# A nanobody on the strands of 5-hydroxyisourate hydrolase

The nanobody covered a patch of β-strands and a neighbouring loop on 5-hydroxyisourate hydrolase from Actinomycetota. Small nonpolar side chains lay among acidic and basic ones on this surface. Every structure and binding outcome here came from a model, and none was measured.

Target sequence: MSLSTHVLDTTSGRPAQGVPVALDRLGPQGWEPVAEGMTDDDGRISGWHADRGRHRLRFEVPRSFFPEVSIVFDAPGEGHLHIPLLLSNFGYTTYRGS

Starting nanobody: QVQLVESGGGVVQPGRSLRLSCAASGFILRYFSMGWYRQAPGKQRELVASIRGFGGSTYYADSVKGRFTISRDNSKNTMYLQMNSLKPEDTAVYYCAKLQITNGGTTVDVWGQGTQVTVSS

Here is the predicted structure of the unmutated complex.
Amino acid sequence: MSLSTHVLDTTSGRPAQGVPVALDRLGPQGWEPVAEGMTDDDGRISGWHADRGRHRLRFEVPRSFFPEVSIVFDAPGEGHLHIPLLLSNFGYTTYRGS
Amino acid sequence: QVQLVESGGGVVQPGRSLRLSCAASGFILRYFSMGWYRQAPGKQRELVASIRGFGGSTYYADSVKGRFTISRDNSKNTMYLQMNSLKPEDTAVYYCAKLQITNGGTTVDVWGQGTQVTVSS
Repeated sequence: MSLSTHVLDTTSGRPAQGVPVALDRLGPQGWEPVAEGMTDDDGRISGWHADRGRHRLRFEVPRSFFPEVSIVFDAPGEGHLHIPLLLSNFGYTTYRGS
Repeated sequence: QVQLVESGGGVVQPGRSLRLSCAASGFILRYFSMGWYRQAPGKQRELVASIRGFGGSTYYADSVKGRFTISRDNSKNTMYLQMNSLKPEDTAVYYCAKLQITNGGTTVDVWGQGTQVTVSS
């Protein structure tokens, strides 16, 4: 299935470009890398692939109160999966979008 | 443009040490998985050590475990390979590499030019 994310800085109201993101899949030997990249000028990563199973998205935001955000989720294996990250100074929100 | 430049190779006696450097430009090195490869004469290029961008976990080939250490200095955008207790079989051209991780596994996105390491009596 395809996977995308979008990183927004809600304090500035702007997309967060250049944010490092990693996607891992949980395998028999632990977390296995699936993809790595950085958010584009619109704060987006798209076109990654997530098979059925447990995955982890990791975001590095070195100037945040939360310098690393890790989101574990179970990919259904079909369709499209959008998991955005909304950052503020002392909080963040993630959810399954469309 | 992405570039990788190795340095620190040379000729040394067995049992000695060398430190290889890989200076990166065009990207922030610590955000990506990186590796050191080597190619001995007549052999295929092989992975010697790698370091993940996130978490910094490391991998070493069995032939170098306990002797080689991969590391990085984020302020200099530079990766290192500390090679201790060098043996003649470590003789090779050493390449740093920026890795690309895809659903089909790990491939090399960018190679450095290579630096020669020669271990001989």

All three binding loops, CDR1, CDR2 and CDR3, touched the target at the outset. Each round made one or two swaps in the parent sequence, meaning the best design up to that point, and swaps were carried forward only when the variant outranked it.

## CDR1 and the tip of CDR3

Round 1, p.Arg30His in CDR1, was predicted to destabilize the complex. Arg30 had formed a salt bridge with target Glu60, which a shorter, mostly neutral histidine would probably not maintain. The variant could not be placed reliably, so its contacts remained unknown.

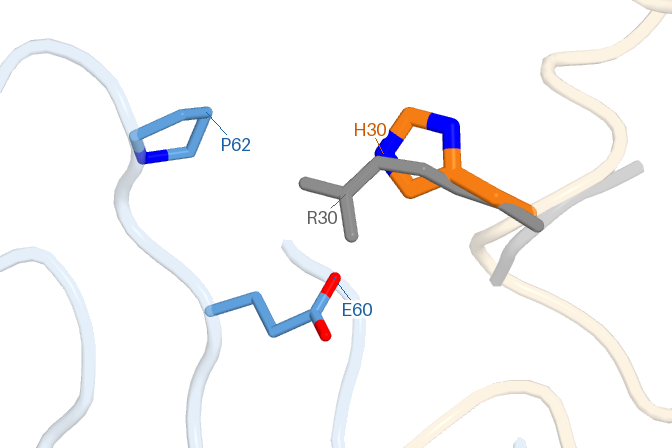
The p.Arg30His swap near target Glu60 and Pro62, with the old side chain gray, the new one orange and target residues blue. Each close-up shows one of several predicted models, with close polar atoms joined by dashes; the text counts only contacts that most of the models share.

Round 2 combined p.Gly104Tyr and p.Gly105Ser in CDR3, and predicted affinity increased. Neither glycine had made a lasting contact. Tyr104 lay against target Arg25, Val34 and Asp51, paired its backbone with that of Val34, and hydrogen-bonded to target His55 and the Asp51 backbone. Ser105 only grazed Val34. The contacts pointed toward the tyrosine, although this round could not separate the swaps. Both entered the parent sequence.

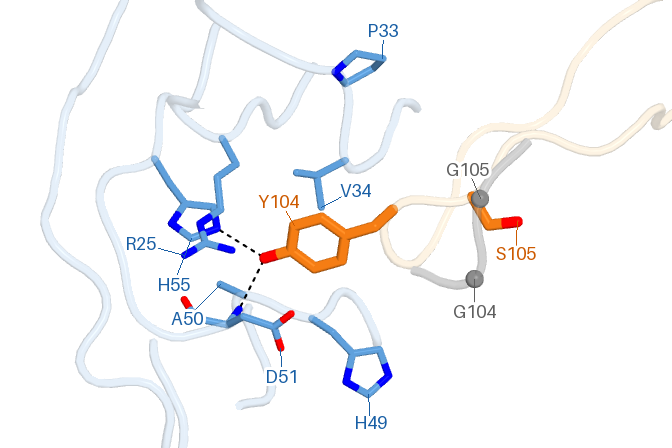
The p.Gly104Tyr and p.Gly105Ser swaps beside target Arg25, Val34, Asp51 and His55, with the old binder laid onto the new pose.

In round 3, p.Asn103His in CDR3 had a negative predicted effect. Either residue made the same main-chain hydrogen bond with target Val34, so the contacts did not explain the loss.

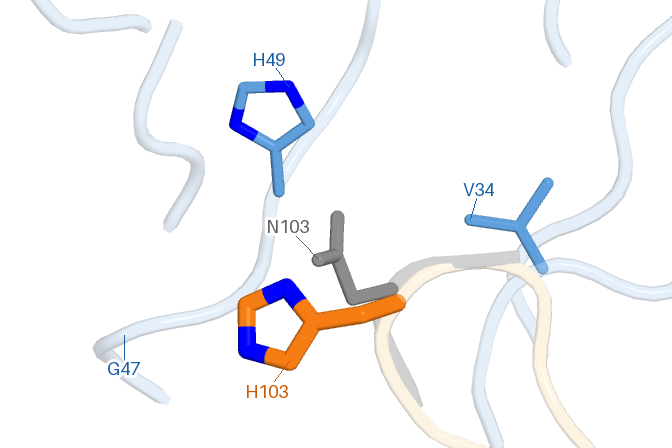
The p.Asn103His swap with target Val34, Gly47 and His49.

## CDR2 against the strands

Round 4 introduced p.Phe54Val, which was predicted to stabilize the complex and was kept. Phe54 had covered target Pro20, Val21, Ala22, Arg58, Phe59 and Glu60, and valine retained all but Phe59 and Glu60. A compact side chain may have fitted more comfortably, but the smaller footprint alone did not account for the gain.

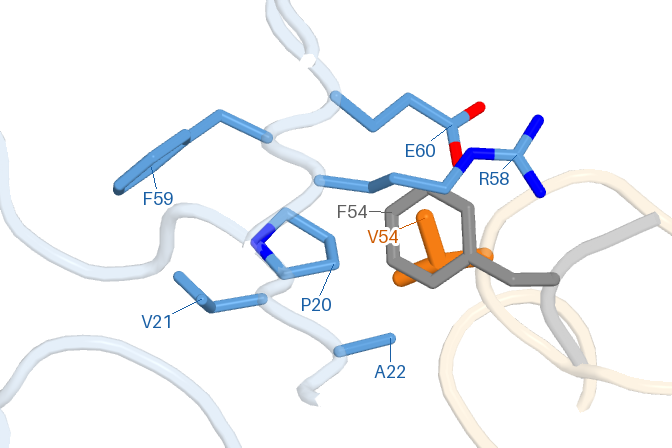
The p.Phe54Val swap against target Pro20 to Ala22 and Arg58 to Glu60.

## Around target Pro33 to Met38

With p.Ile101Lys and p.Ser105Met together in round 5, predicted affinity decreased sharply. In CDR3, Ile101 had rested along target Pro33, Val34, Ala35 and Glu36, its backbone hydrogen-bonded to that of Glu36, while Ser105 had been peripheral. The variant gave no trustworthy structure. Putting a charge into a packed position was a plausible cause, though the methionine could not be excluded.

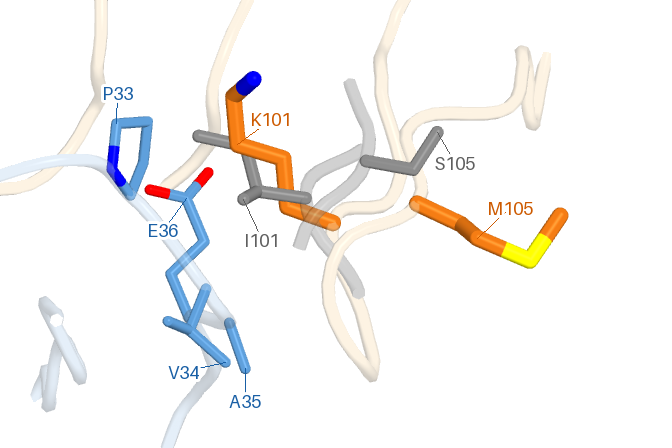
The p.Ile101Lys and p.Ser105Met swaps along target Pro33 to Glu36.

Round 6 tested p.Tyr104Phe, and the predicted effect was negative. Phenylalanine preserved the packing and the backbone bond to target Val34, and also reached target Ala50. The hydrogen bonds to target His55 and the Asp51 backbone disappeared, however, suggesting that the tyrosine hydroxyl contributed something the ring could not.

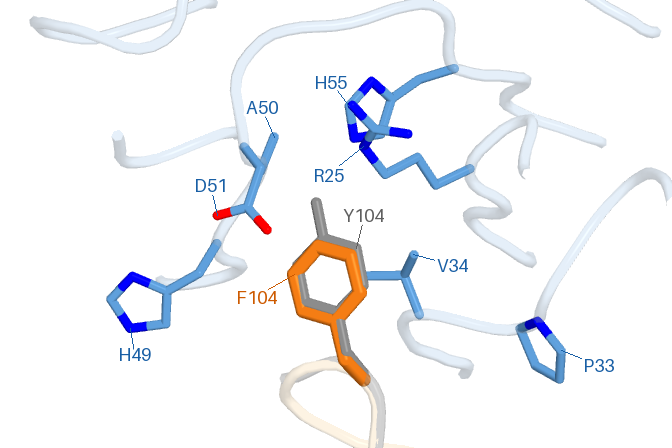
The p.Tyr104Phe swap among target Arg25, Val34, Ala50, Asp51 and His55.

Round 7 paired p.Tyr31Leu in CDR1 with p.Ile101Gln in CDR3 and was predicted to destabilize the complex severely. Tyr31 had leaned on target Pro20 and Met38, but the variant's placement was too uncertain to read new contacts. As in round 5, a polar replacement for Ile101 accompanied a large loss, and again a second swap prevented firm attribution.

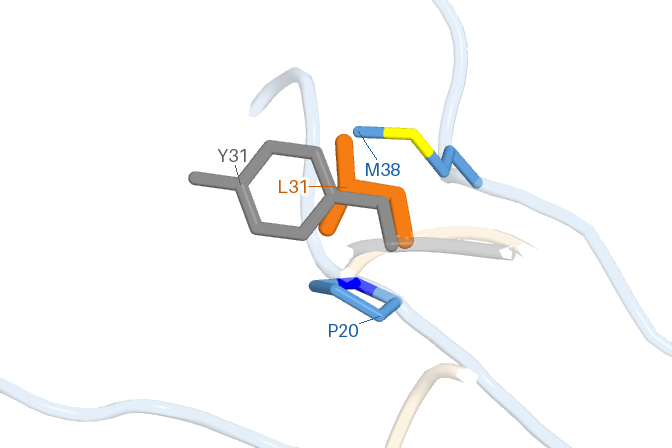
The p.Tyr31Leu swap near target Pro20 and Met38, with the variant laid onto the earlier design's pose.

In round 8, p.Arg52Asn in CDR2 and p.Thr102Ser in CDR3 had a strongly negative predicted effect. Arg52 had formed salt bridges with target Asp24 and Glu36 and rested on target Pro33, whereas asparagine merely brushed target Arg58. Ser102, like threonine, skimmed target Val34 and Ala35. The missing salt bridges seemed the likelier cause, and a new backbone hydrogen bond from binder Val54 to target Arg58 did not compensate.

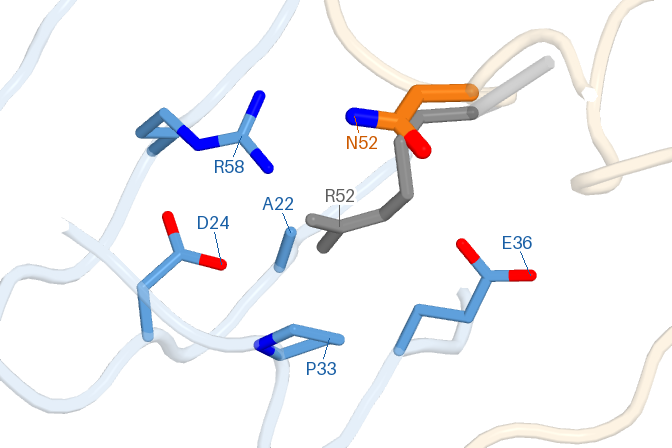
The p.Arg52Asn swap with target Asp24, Pro33, Glu36 and Arg58.

Round 9, p.Tyr31Ser, left predicted affinity essentially unchanged, and the parent sequence kept its tyrosine. Serine hardly reached target Pro20 and Met38, so the ring's packing there appeared dispensable. That shifted suspicion for round 7 toward Gln101, although Leu31 had not been tested alone.

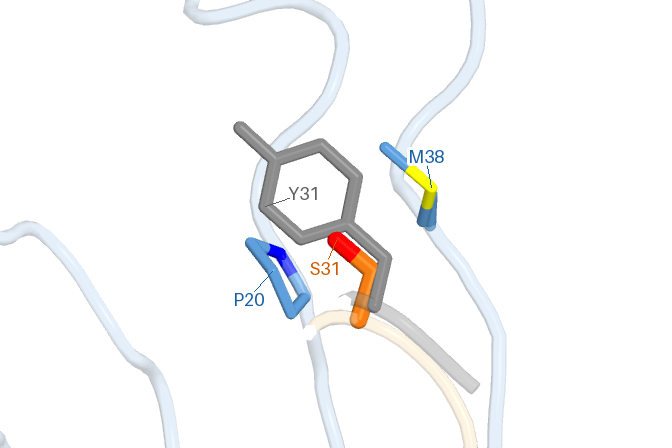
The p.Tyr31Ser swap beside target Pro20 and Met38.

After p.Tyr104Asn in round 10, predicted affinity decreased. Asparagine held on to target Val34 but lost target Arg25, Asp51 and His55, while binder Val54 picked up a contact with target Glu60. Taken with round 6, this implied that position 104 needed both a polar tip and the reach of a ring.

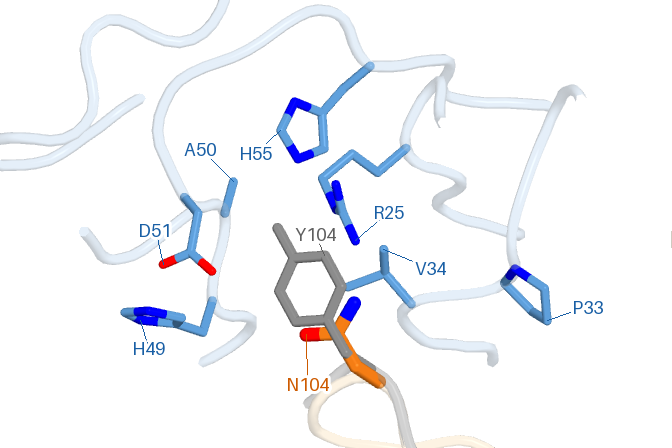
The p.Tyr104Asn swap among target Arg25, Val34, Asp51 and His55.

## The target's charged side chains

Round 11 brought p.Ser57Glu into CDR2, with a positive predicted effect, and the swap was carried forward. Serine had lacked a consistent partner, but glutamate formed a salt bridge with target Arg58, which also gained a hydrogen bond to the backbone of binder Val54. Binder Arg52 now sat close to that arginine, and the added carboxylate may have eased their repulsion.

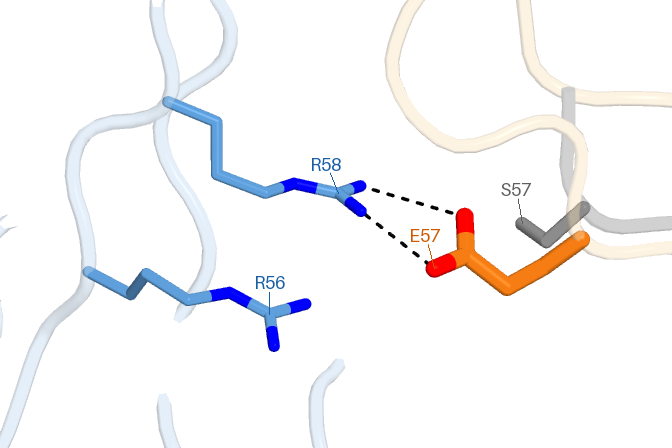
The p.Ser57Glu swap near target Arg56 and Arg58.

The CDR1 swap of round 12, p.Ser33Tyr, was predicted to destabilize the complex. Binder Ser33 had hydrogen-bonded to target Glu36, which tyrosine scarcely touched, probably because its hydroxyl sat too far from the backbone. New packing between binder Asn103 and target His49 did not make up the difference.

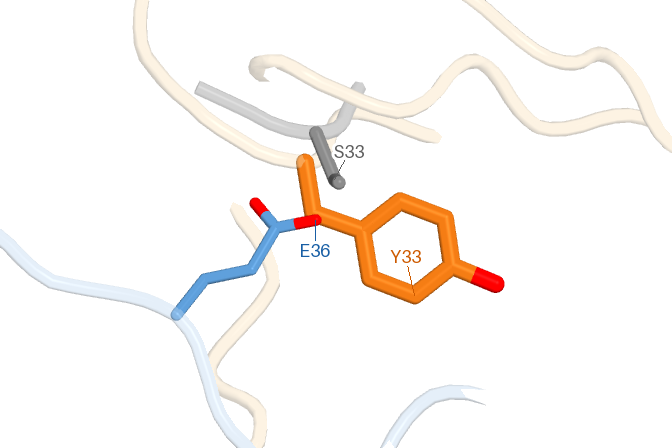
The p.Ser33Tyr swap beside target Glu36.

Round 13 combined p.Ser33Arg with p.Tyr104Arg, and predicted affinity decreased steeply. Arg33 formed a salt bridge with target Glu36, as did Arg104 with target Asp51. Yet Arg104 also approached the like charge of target Arg25 and lost the bond to target His55, while binder Arg52 left target Pro33 and neared target Arg56. Repulsion and lost packing may have outweighed the new ion pairs, with each swap's share unresolved.

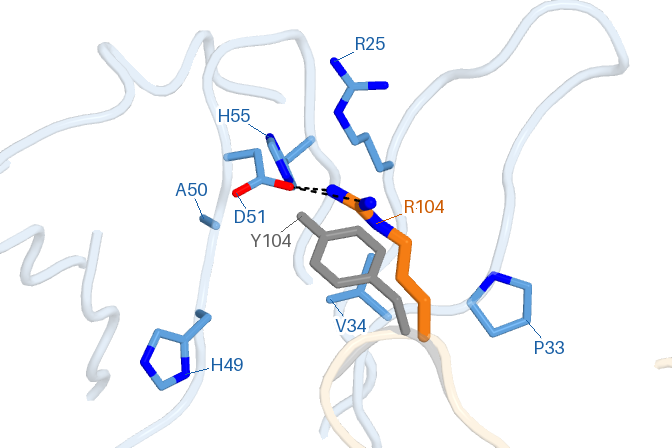
The p.Tyr104Arg swap among target Arg25, Val34, Asp51 and His55.

For p.Ile101Leu with p.Tyr104Leu in round 14, the predicted effect was strongly negative. Leu101 reproduced the isoleucine's contacts, whereas Leu104 retained only target Val34. Additional hydrogen bonds from binder Ser33 and Arg52 did not rescue the variant. The visible damage was at position 104, but altered branching at 101 could also have mattered.

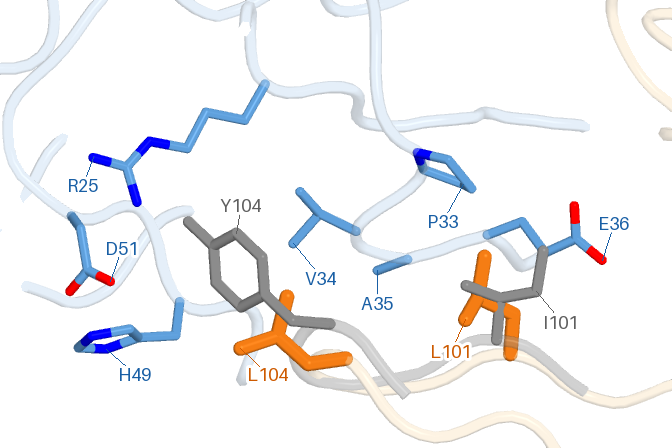
The p.Ile101Leu and p.Tyr104Leu swaps with target Arg25, Pro33 to Glu36 and Asp51.

Round 15 made p.Arg52Ala alone, which was predicted to destabilize the complex greatly. The salt bridges to target Asp24 and Glu36 and the contact with target Pro33 vanished, and binder Phe32 came away from target Met38, although binder Ser33 gained a backbone bond to Glu36. This isolated the importance of Arg52 and supported the reading of round 8.

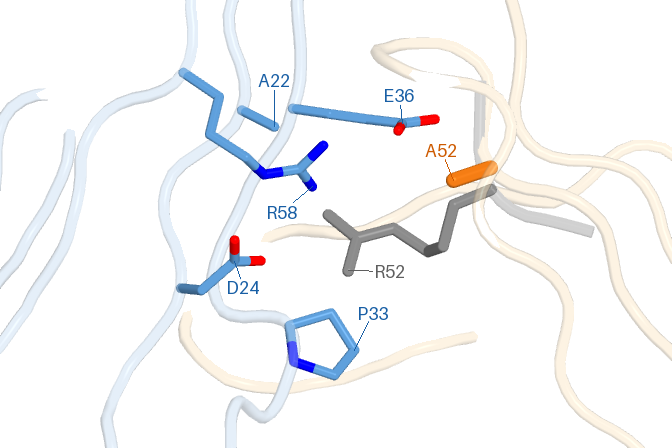
The p.Arg52Ala swap with target Asp24, Pro33, Glu36 and Arg58.

## The CDR2 turn near target Arg58

In round 16, p.Gly55Tyr decreased predicted affinity. Glycine had lightly touched target Arg58, Glu60 and Glu68. Tyrosine settled against Arg58, but binder Val54 lost its packing on target Ala22 and Arg58, along with its backbone bond to the latter. The ring apparently displaced more than it supplied.

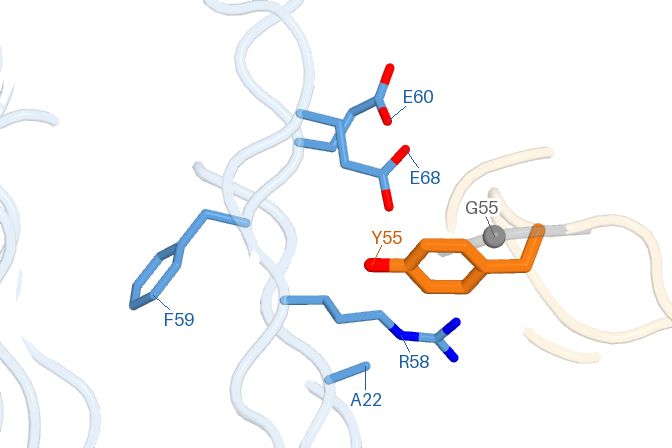
The p.Gly55Tyr swap near target Ala22, Arg58, Glu60 and Glu68.

Round 17 joined p.Gly55Trp with p.Thr102Leu in CDR3; the pair was predicted to stabilize the complex and was kept. Binder Val54 again lost target Ala22 and its bond to Arg58, but tryptophan spread across target Pro20, Val21, Ala22 and Arg58, perhaps repaying a cost that tyrosine could not. Leu102 only brushed target Val34, Ala35, Gly47 and Trp48. Binder Ser33, Arg52 and Asn103 gained hydrogen bonds to target Glu36, Ala35 and His49 respectively, while binder Phe32 left target Met38. Neither swap was tested alone, so the credit belonged to the pair.

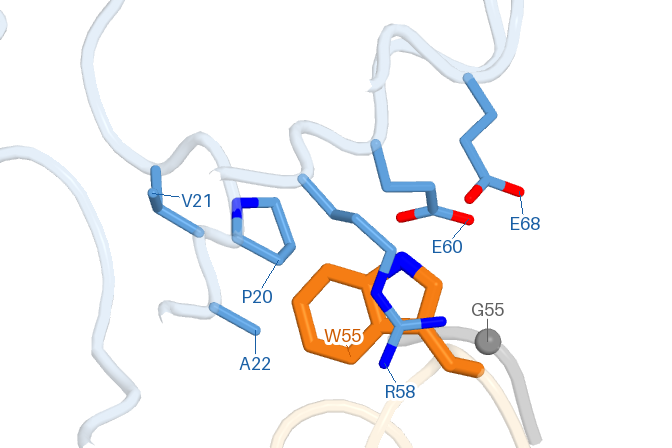
The p.Gly55Trp swap against target Pro20, Val21, Ala22 and Arg58.

## The whole interface

The best design came from round 17 and carried p.Phe54Val, p.Gly55Trp, p.Ser57Glu, p.Thr102Leu, p.Gly104Tyr and p.Gly105Ser. Its predicted affinity was far above that of the start, and its interface was modelled with confidence.

Final nanobody: QVQLVESGGGVVQPGRSLRLSCAASGFILRYFSMGWYRQAPGKQRELVASIRGVWGETYYADSVKGRFTISRDNSKNTMYLQMNSLKPEDTAVYYCAKLQILNYSTTVDVWGQGTQVTVSS

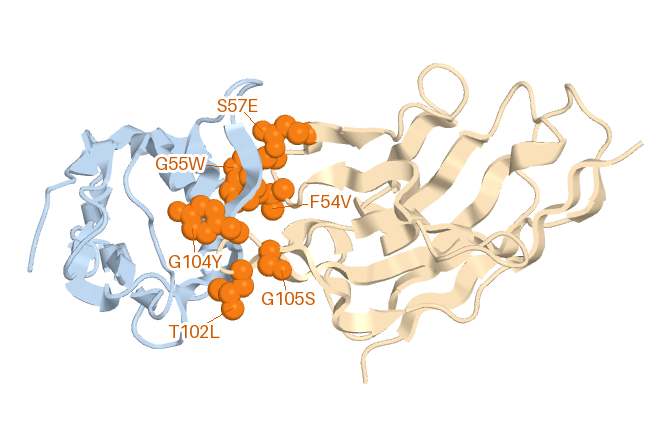
The final complex, with the target pale blue, the binder pale orange and side chains that differ from the start as orange spheres.

In CDR2, the predictions favored arginine at 52 facing target Asp24 and Glu36, and glutamate at 57 facing target Arg58. They also favored a compact valine at 54 and, alongside Leu102, a broad tryptophan at 55 over target Pro20 to Ala22. In CDR3, they favored backbone pairing with target Val34 and Glu36, asparagine over histidine at 103, probably isoleucine at 101, and tyrosine at 104 reaching target Asp51 and His55. CDR1 fared best with arginine at 30 and a small hydrogen-bonding serine at 33, while position 31 tolerated serine.

The predictions argued against removing binder Arg52, replacing Tyr104, enlarging Ser33, placing tyrosine at 55 and, on the evidence of paired swaps only, making position 101 polar. An added salt bridge or ring seemed to help only when it preserved or replaced the contacts around it.